Student: The target is ribosomal RNA small subunit methyltransferase E from Lactobacillaceae.

Target sequence: MQRYFVKQPLKIQAELQLSKEDSHHLIRVMRTDIGQDVEVVDPDGKVFIAEVLKSGSIATLRTKEDITKSVELPVDITIACGISKGDKNEQIIKRGTEMGAKHFIFFESRYSVARWSEPKVEKKLKRLREIAKGAAEQSHRQLIPTVVFIKAPALFETTIEHRMVAYEESAKQDEHANFKSLLLQLKAGDQLLAVFGPEGGFAEEEIQKFTEHQFVLAGLGPRILRAETAPMYLLSAVSYQFELK

Starting minibinder sequence: QPITSAERKKAIAMLIKASKGAEKSPEEREKIKADLRAQVAKGSADELFFYKQLFWLRPPFLKIVEERLRQ

In silico complex, binder last:
């Protein structure tokens, strides 16, 4: 059953219109007929079964049943990544959304080969936000993760209390205690800012600045993980800690 | 009204300016806040929610957007 996100709060028997883009996807791409059901998610994360009433260029729906069930991680995970070349940023968004991340931050780090010139940032973010939306729909999330681009100094103005940076040198030294301790300190409702480098990692002066701002240096297991893999390891560990244990 | 590409670019330019401003003088940081306040003064609801998504990590700037939303 297809899932769409809408901007207005919903109740049972509410009529609503999908966006032009979602209407095209539902009617033309998925070939959904009048009388068929879809899922719609409102801004508060409530999930409804809705019937297609009209199938023209704009689909009109009516909600039938509230099927809301919590599927969101009970901790608020922000994934901040130094930008990478190729499709790695898109892979991080797609898979990180599936695994329950709530926020994505991209930034230029010292060893990022990729640079996003200011005129290009709008197009980059639009594309990444479209990927987040599609991944949230496909994984039946109750929210679409946010995606932003910032300059690195703004990371250090965070008010998020739990902070970590994934650091390759810590993993090489078999240092696991910091990540483990961080996970044990987190409670439902808490926020975590987890920072990951680009493929080239972080310079020592960058790591020094993170530690000065109370970021915990963390190794993510005994093997070196690729830049697009490391956020998935973190999200998997969080899911295990809070949803399986 | 749907937010336009031009409006998104303007908001993103402000975010980038504010991100760079984290290392600037107190006077320049206050000027950037004033610029944001002026920029969102006539924004539609959809436009303001886009600013909120951009500035959620930055409390001093987020407050400016939220104050406007309450008007």
């Amino acid at each position: 059953m297809q899932r769409y996100f809408v901007k207005q709060p919903l109740k049972i028997q509410a009529e609503l219109q999908l966006s032009k883009e979602d209407s095209h996807h539902l009617i033309r791409v998925m070939r959904t007929d009048i009388g068929q059901d879809v899922e719609v998610v409102d801004p508060d994360g409530k999930v409804f079964i809705a019937e297609v009433l009209k199938s023209g260029s704009i689909a009109t729906l009516r909600t039938k049943e509230d099927i809301t069930k919590s599927v969101e991680l009970p901790v608020d995970i922000t994934i901040a990544c130094g930008i990478s070349k190729g499709d790695k940023n898109e892979q991080i968004i797609k898979r990180g959304t599936e695994m329950g991340a709530k926020h994505f931050i991209f930034f230029e780090s010292r060893y990022s080969v990729a640079r996003w010139s200011e005129p290009k940032v709008e197009k980059k973010l639009k594309r990444l936000r479209e990927i987040a939306k599609g991944a949230a729909e496909q994984s039946h999330r109750q929210l679409i993760p946010t995606v932003v681009f910032i300059k690195a100094p703004a990371l250090f103005e965070t008010t998020i209390e739990h902070r970590m940076v994934a650091y390759e040198e810590s993993a090489k030294q078999d240092e696991h205690a910091n990540f483990k301790s961080l996970l044990l300190q987190l409670k439902a409702g808490d926020q975590l800012l987890a920072v990951f480098g680009p493929e080239g990692g972080f310079a020592e002066e960058e790591i020094q600045k993170f530690t000065e701002h109370q970021f915990v240096l963390a190794g993510l297991g005994p093997r070196i993980l690729r830049a697009e893999t490391a956020p998935m390891y973190l999200l998997s560990a969080v899911s295990y800690q809070f949803e399986l244990k | 009204q749907p937010i336009t590409s031009a409006e998104r670019k303007k908001a993103i330019a402000m975010l980038i300016k504010a991100s760079k401003g984290a290392e600037k003088s107190p006077e320049e940081r206050e000027k950037i806040k004033a610029d944001l306040r002026a920029q969102v003064a006539k924004g539609s609801a959809d436009e303001l929610f886009f600013y909120k998504q951009l500035f959620w990590l930055r409390p001093p700037f987020l407050k400016i957007v939220e104050e406007r939303l309450r008007q």

All structures and binding outcomes here are computed predictions, not measurements.

What does p.Asp46Glu do to the binder?

Tutor: This mutant is expected to be a weaker binder than the start. Asp46, in helix 3, only grazes target Lys7. Glutamate keeps the charge and adds a methylene, yet the binder can no longer be placed reliably, so charge alone seems insufficient here.

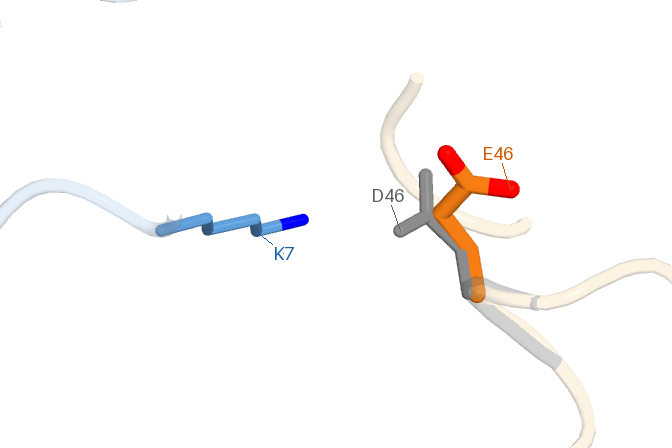
The p.Asp46Glu mutant overlaid on the earlier pose, with the old side chain gray, the new one orange and target Lys7 blue. In every panel, a dashed line is a polar contact in that particular model; the text follows the consensus of the predictions, so the two can differ.

Student: What about p.Ile12Tyr, in helix 1?

Tutor: A weaker binder than the start is expected. Ile12 rests against target Val121, Glu122 and Leu125, whereas the tyrosine mutant has no dependable pose. A large ring with a polar tip probably fits this mostly aliphatic patch poorly.

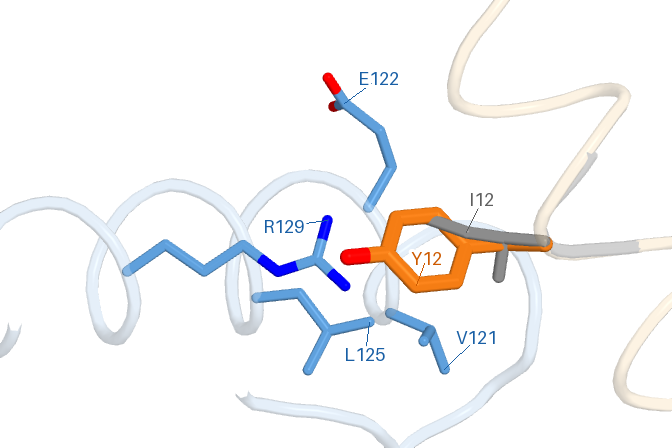
The p.Ile12Tyr mutant on the earlier pose, with target Val121, Glu122, Leu125 and Arg129.

Student: And p.Asp46Asn?

Tutor: It too is expected to be a weaker binder, and its placement is uncertain. Asparagine is about the size of aspartate but lacks the charge that could attract target Lys7. Taken with the glutamate result, this suggests that both length and charge matter.

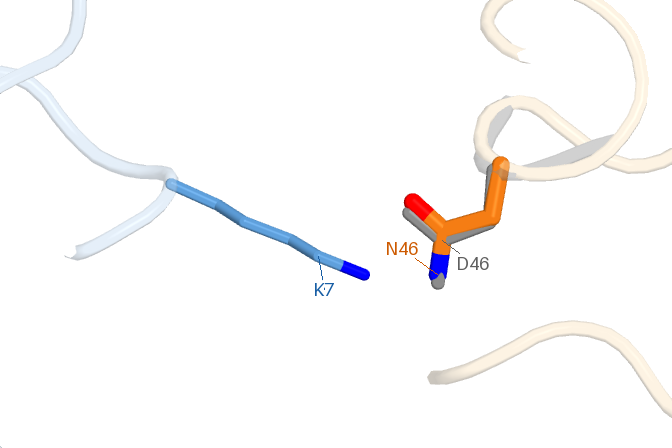
The p.Asp46Asn mutant on the earlier pose, beside target Lys7.

Student: How does p.Leu57Pro fare?

Tutor: The expectation is a weaker binder than the start. Leu57, in the loop after helix 3, lies against target Ile105 and Thr158. No trustworthy pose emerges with proline, which may lack leucine's hydrophobic reach or force the loop into another shape.

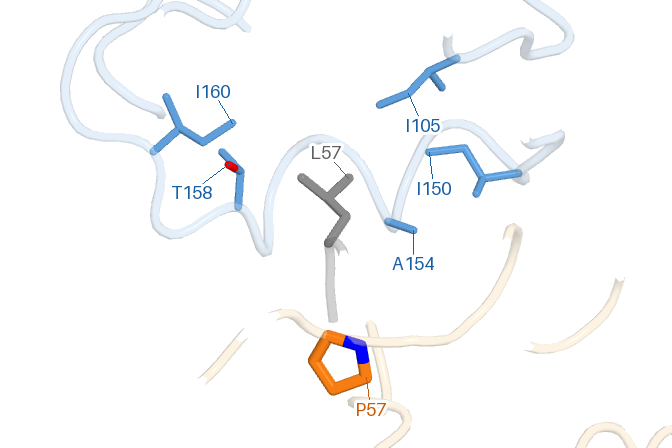
The p.Leu57Pro mutant on the earlier pose, with target Ile105, Ile150, Ala154, Thr158 and Ile160.

Student: What happens with p.Gln53Val?

Tutor: This is expected to be a weaker binder, so the start remains the running best. Gln53, in helix 3, brushes target Arg129 and Val148, and the mutant cannot be positioned with confidence. Such light contacts explain little, though valine's shorter reach or low helix propensity could contribute.

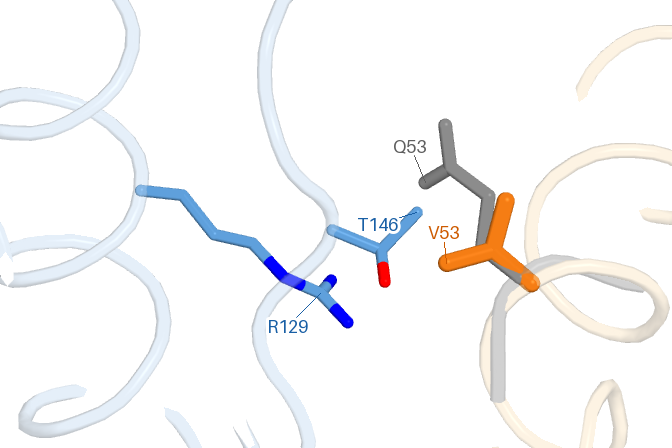
The p.Gln53Val mutant on the earlier pose, with target Arg129 and Thr146.

Student: And p.Phe50Tyr, in the same helix?

Tutor: It is expected to be a much stronger binder and becomes the running best. Phe50 leans on target Arg129, while Tyr50 touches it only lightly in this model. The added hydroxyl could offer arginine a hydrogen-bond partner, but these contacts do not account for so large a gain.

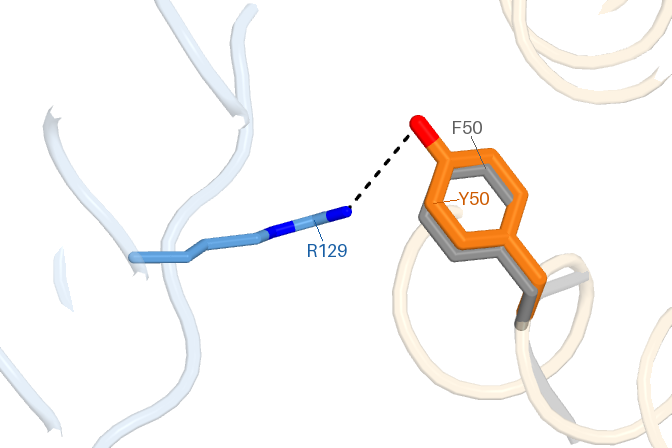
The p.Phe50Tyr substitution beside target Arg129.

Student: With Tyr50 in place, what does p.Ser19Met do?

Tutor: A much weaker binder is expected. Ser19, in helix 1, sits against target Lys151, and methionine leaves the binding arrangement unresolved. The likely reading is that the binder approaches closely here, with room for a small polar residue but not a long hydrophobic one.

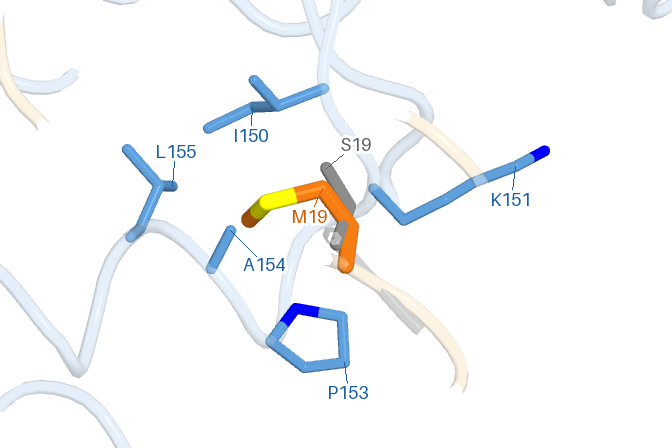
The p.Ser19Met mutant on the earlier pose, with target Ile150, Lys151, Pro153 and Ala154.

Student: What about p.Ala22Lys?

Tutor: Compared with the running best, it is expected to be a far weaker binder. Ala22, in the loop after helix 1, nestles against target Pro153 and Glu157. Lysine might in principle pair with that glutamate, but no reliable pose results, perhaps because its bulk cannot be accommodated.

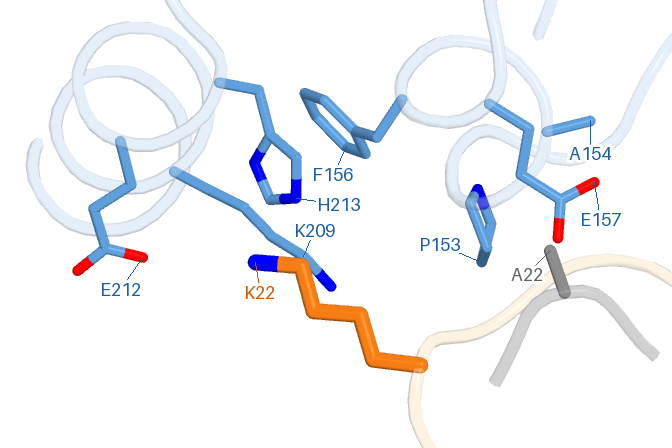
The p.Ala22Lys mutant on the earlier pose, with target residues including Pro153, Phe156, Glu157 and Lys209.

Student: How does p.Pro59Gln compare?

Tutor: It is expected to be a weaker binder. Both residues meet target Thr159 from helix 4, but elsewhere binder Ile16 loses its contact with target Lys151. Proline's rigidity may help set the binder's orientation, although the local contact offers no explanation.

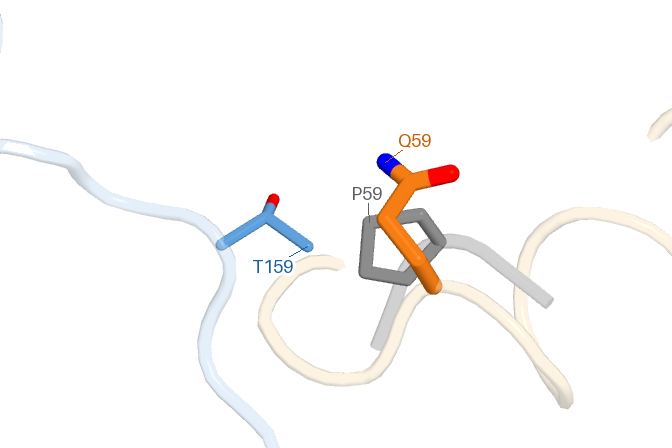
The p.Pro59Gln substitution beside target Thr159.

Student: And its neighbor, with p.Arg58Leu?

Tutor: This mutant is expected to be a much stronger binder, and Leu58 joins Tyr50 in the running best. Arg58, a loop residue, contacts target Ala154 and forms a salt bridge with target Glu157. Leucine gives up the bridge and keeps the Ala154 contact, while binder Ser19 gains a backbone-to-backbone hydrogen bond with that same alanine. A compact nonpolar side chain plausibly lets the chains settle together, outweighing the lost charge pair.

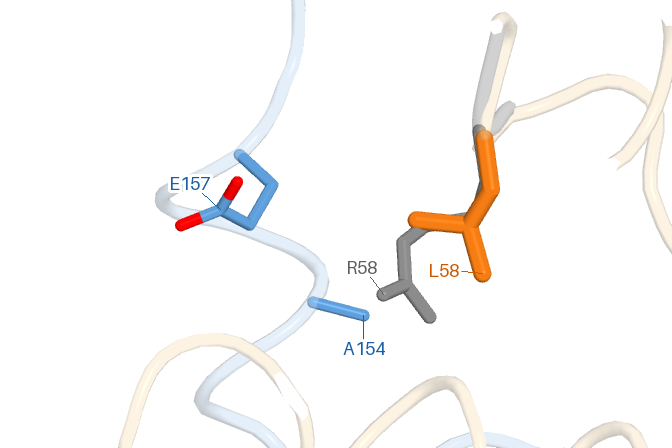
The p.Arg58Leu substitution with target Ala154 and Glu157.

Student: What does p.Ile12Phe do on that background?

Tutor: The expectation is a far weaker binder. Isoleucine's fit against target Val121, Glu122 and Leu125 gives way to an uncertain pose. Since phenylalanine and tyrosine both lose ground, the aromatic ring's size or shape is a likelier problem than tyrosine's hydroxyl.

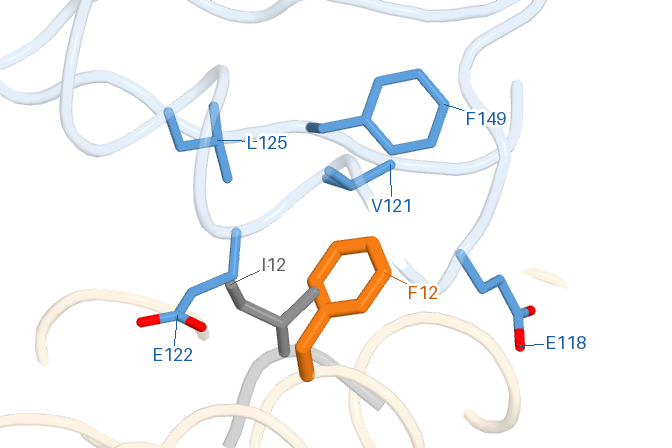
The p.Ile12Phe substitution with target Glu118, Val121, Glu122, Leu125 and Phe149.

Student: How about p.Phe49Arg?

Tutor: It is expected to be a comparable binder and is not carried forward. Neither side chain at this helix 3 position keeps a lasting hold on the target, which may be why such different chemistry is tolerated. Binder Trp56 picks up a contact with target Ile160, without evident benefit.

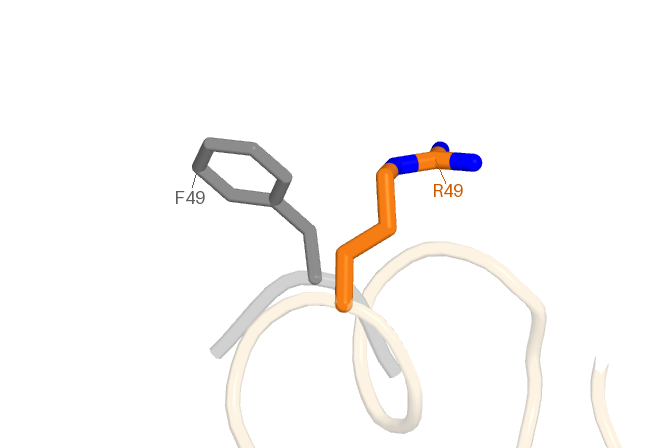
The p.Phe49Arg substitution, with no target residue near enough to draw.

Student: And p.Lys24Leu?

Tutor: A stronger binder is expected, so Leu24 enters the running best. Neither residue at this loop position steadily touches the target. Elsewhere, binder Trp56 gains contact with target Ile160, binder Lys20 leaves target Lys151, and binder Ala22 stops packing against target Pro153 and Glu157. The effect may be indirect, through loop shape. The Trp56 contact alone is an unlikely cause, since it also appears with p.Phe49Arg.

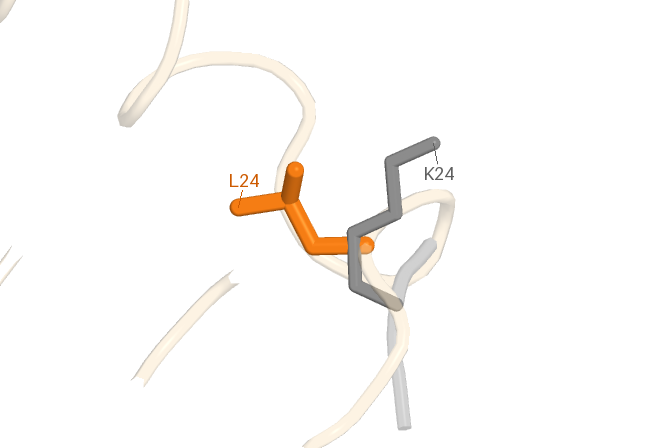
The p.Lys24Leu substitution, with no target residue within drawing range.

Student: What comes of p.Arg8Val?

Tutor: It is expected to be a much weaker binder. Arg8, in helix 1, lies against target Glu122 and forms a salt bridge with it, despite the nearby positive charge of target Lys126. Valine makes no consistent target contact. Losing the bridge and packing apparently costs more than removing the repulsion saves.

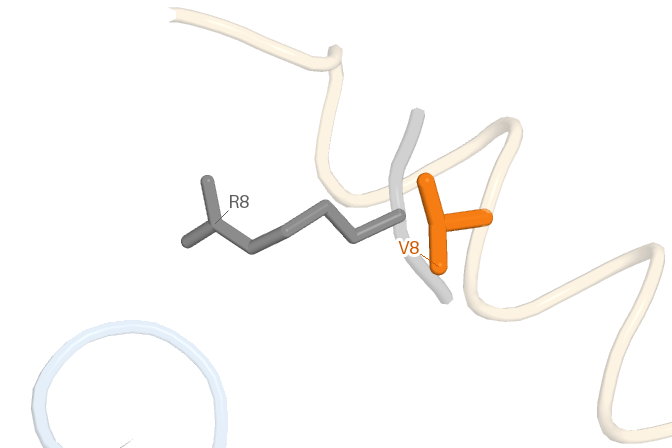
The p.Arg8Val substitution, with the old binder overlaid on the new pose and no target residue close enough to show.

Student: And p.Ser5Ala?

Tutor: This is expected to be about as strong a binder as the running best, which keeps Ser5. Either residue just skims target Glu122 from helix 1, so the serine hydroxyl seems dispensable. Binder Tyr50 loses a hydrogen bond to target Arg129, with no clear effect on the outcome.

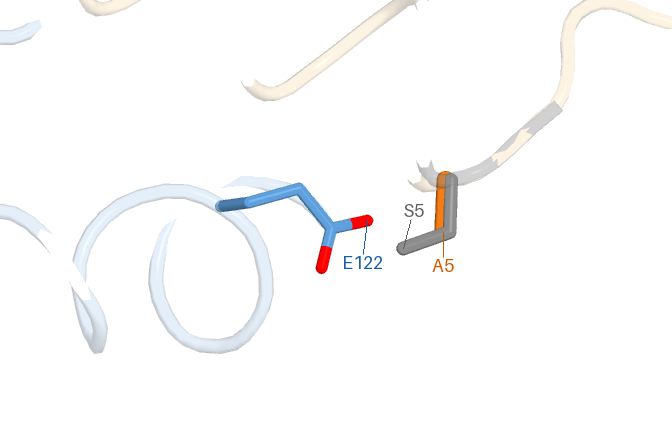
The p.Ser5Ala substitution beside target Glu122.

Student: Which design is best overall?

Tutor: The p.Lys24Leu/p.Phe50Tyr/p.Arg58Leu mutant, which has a confidently predicted interface and is expected to be a much stronger binder than the start.

Final sequence: QPITSAERKKAIAMLIKASKGAELSPEEREKIKADLRAQVAKGSADELFYYKQLFWLLPPFLKIVEERLRQ

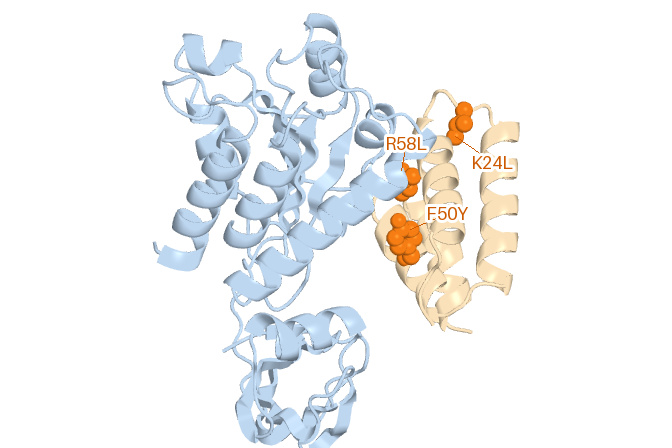
The whole final complex, with the target pale blue, the binder pale orange, and binder Leu24, Tyr50 and Leu58 as orange spheres.

Student: What does this target want from a binder?

Tutor: The predictions favor hydrophobic packing in two regions. On binder helix 1, Ile12 fits target Val121 and Leu125, Leu15 meets target Ile150, and Ile16 meets target Phe149. In the loop after helix 3, binder Trp56 covers target Thr78, His103, Ile105 and Ile160, and binder Leu57 also reaches Ile105. Leu15, Ile16 and Trp56 are never varied, so their importance rests on modelled contacts alone.

Around this packing, the models favor matched polar groups. Binder Arg8, Arg29 and Asp46 form salt bridges with target Glu122, Glu157 and Lys7, respectively, and binder Tyr50 both rests on and hydrogen-bonds to target Arg129. Small residues suit binder positions 19 and 22: Ser19 hydrogen-bonds to the target backbone at Lys151 and Ala154, and Ala22 uses its own backbone to bond with target Glu157. Leucine is preferred to the original basic residues at binder positions 24 and 58.

Within the binder, the predictions argue against aromatic rings at 12, long side chains at 19 or 22, valine at 8 or 53, proline at 57, glutamine in place of Pro59, and lengthening or neutralizing Asp46.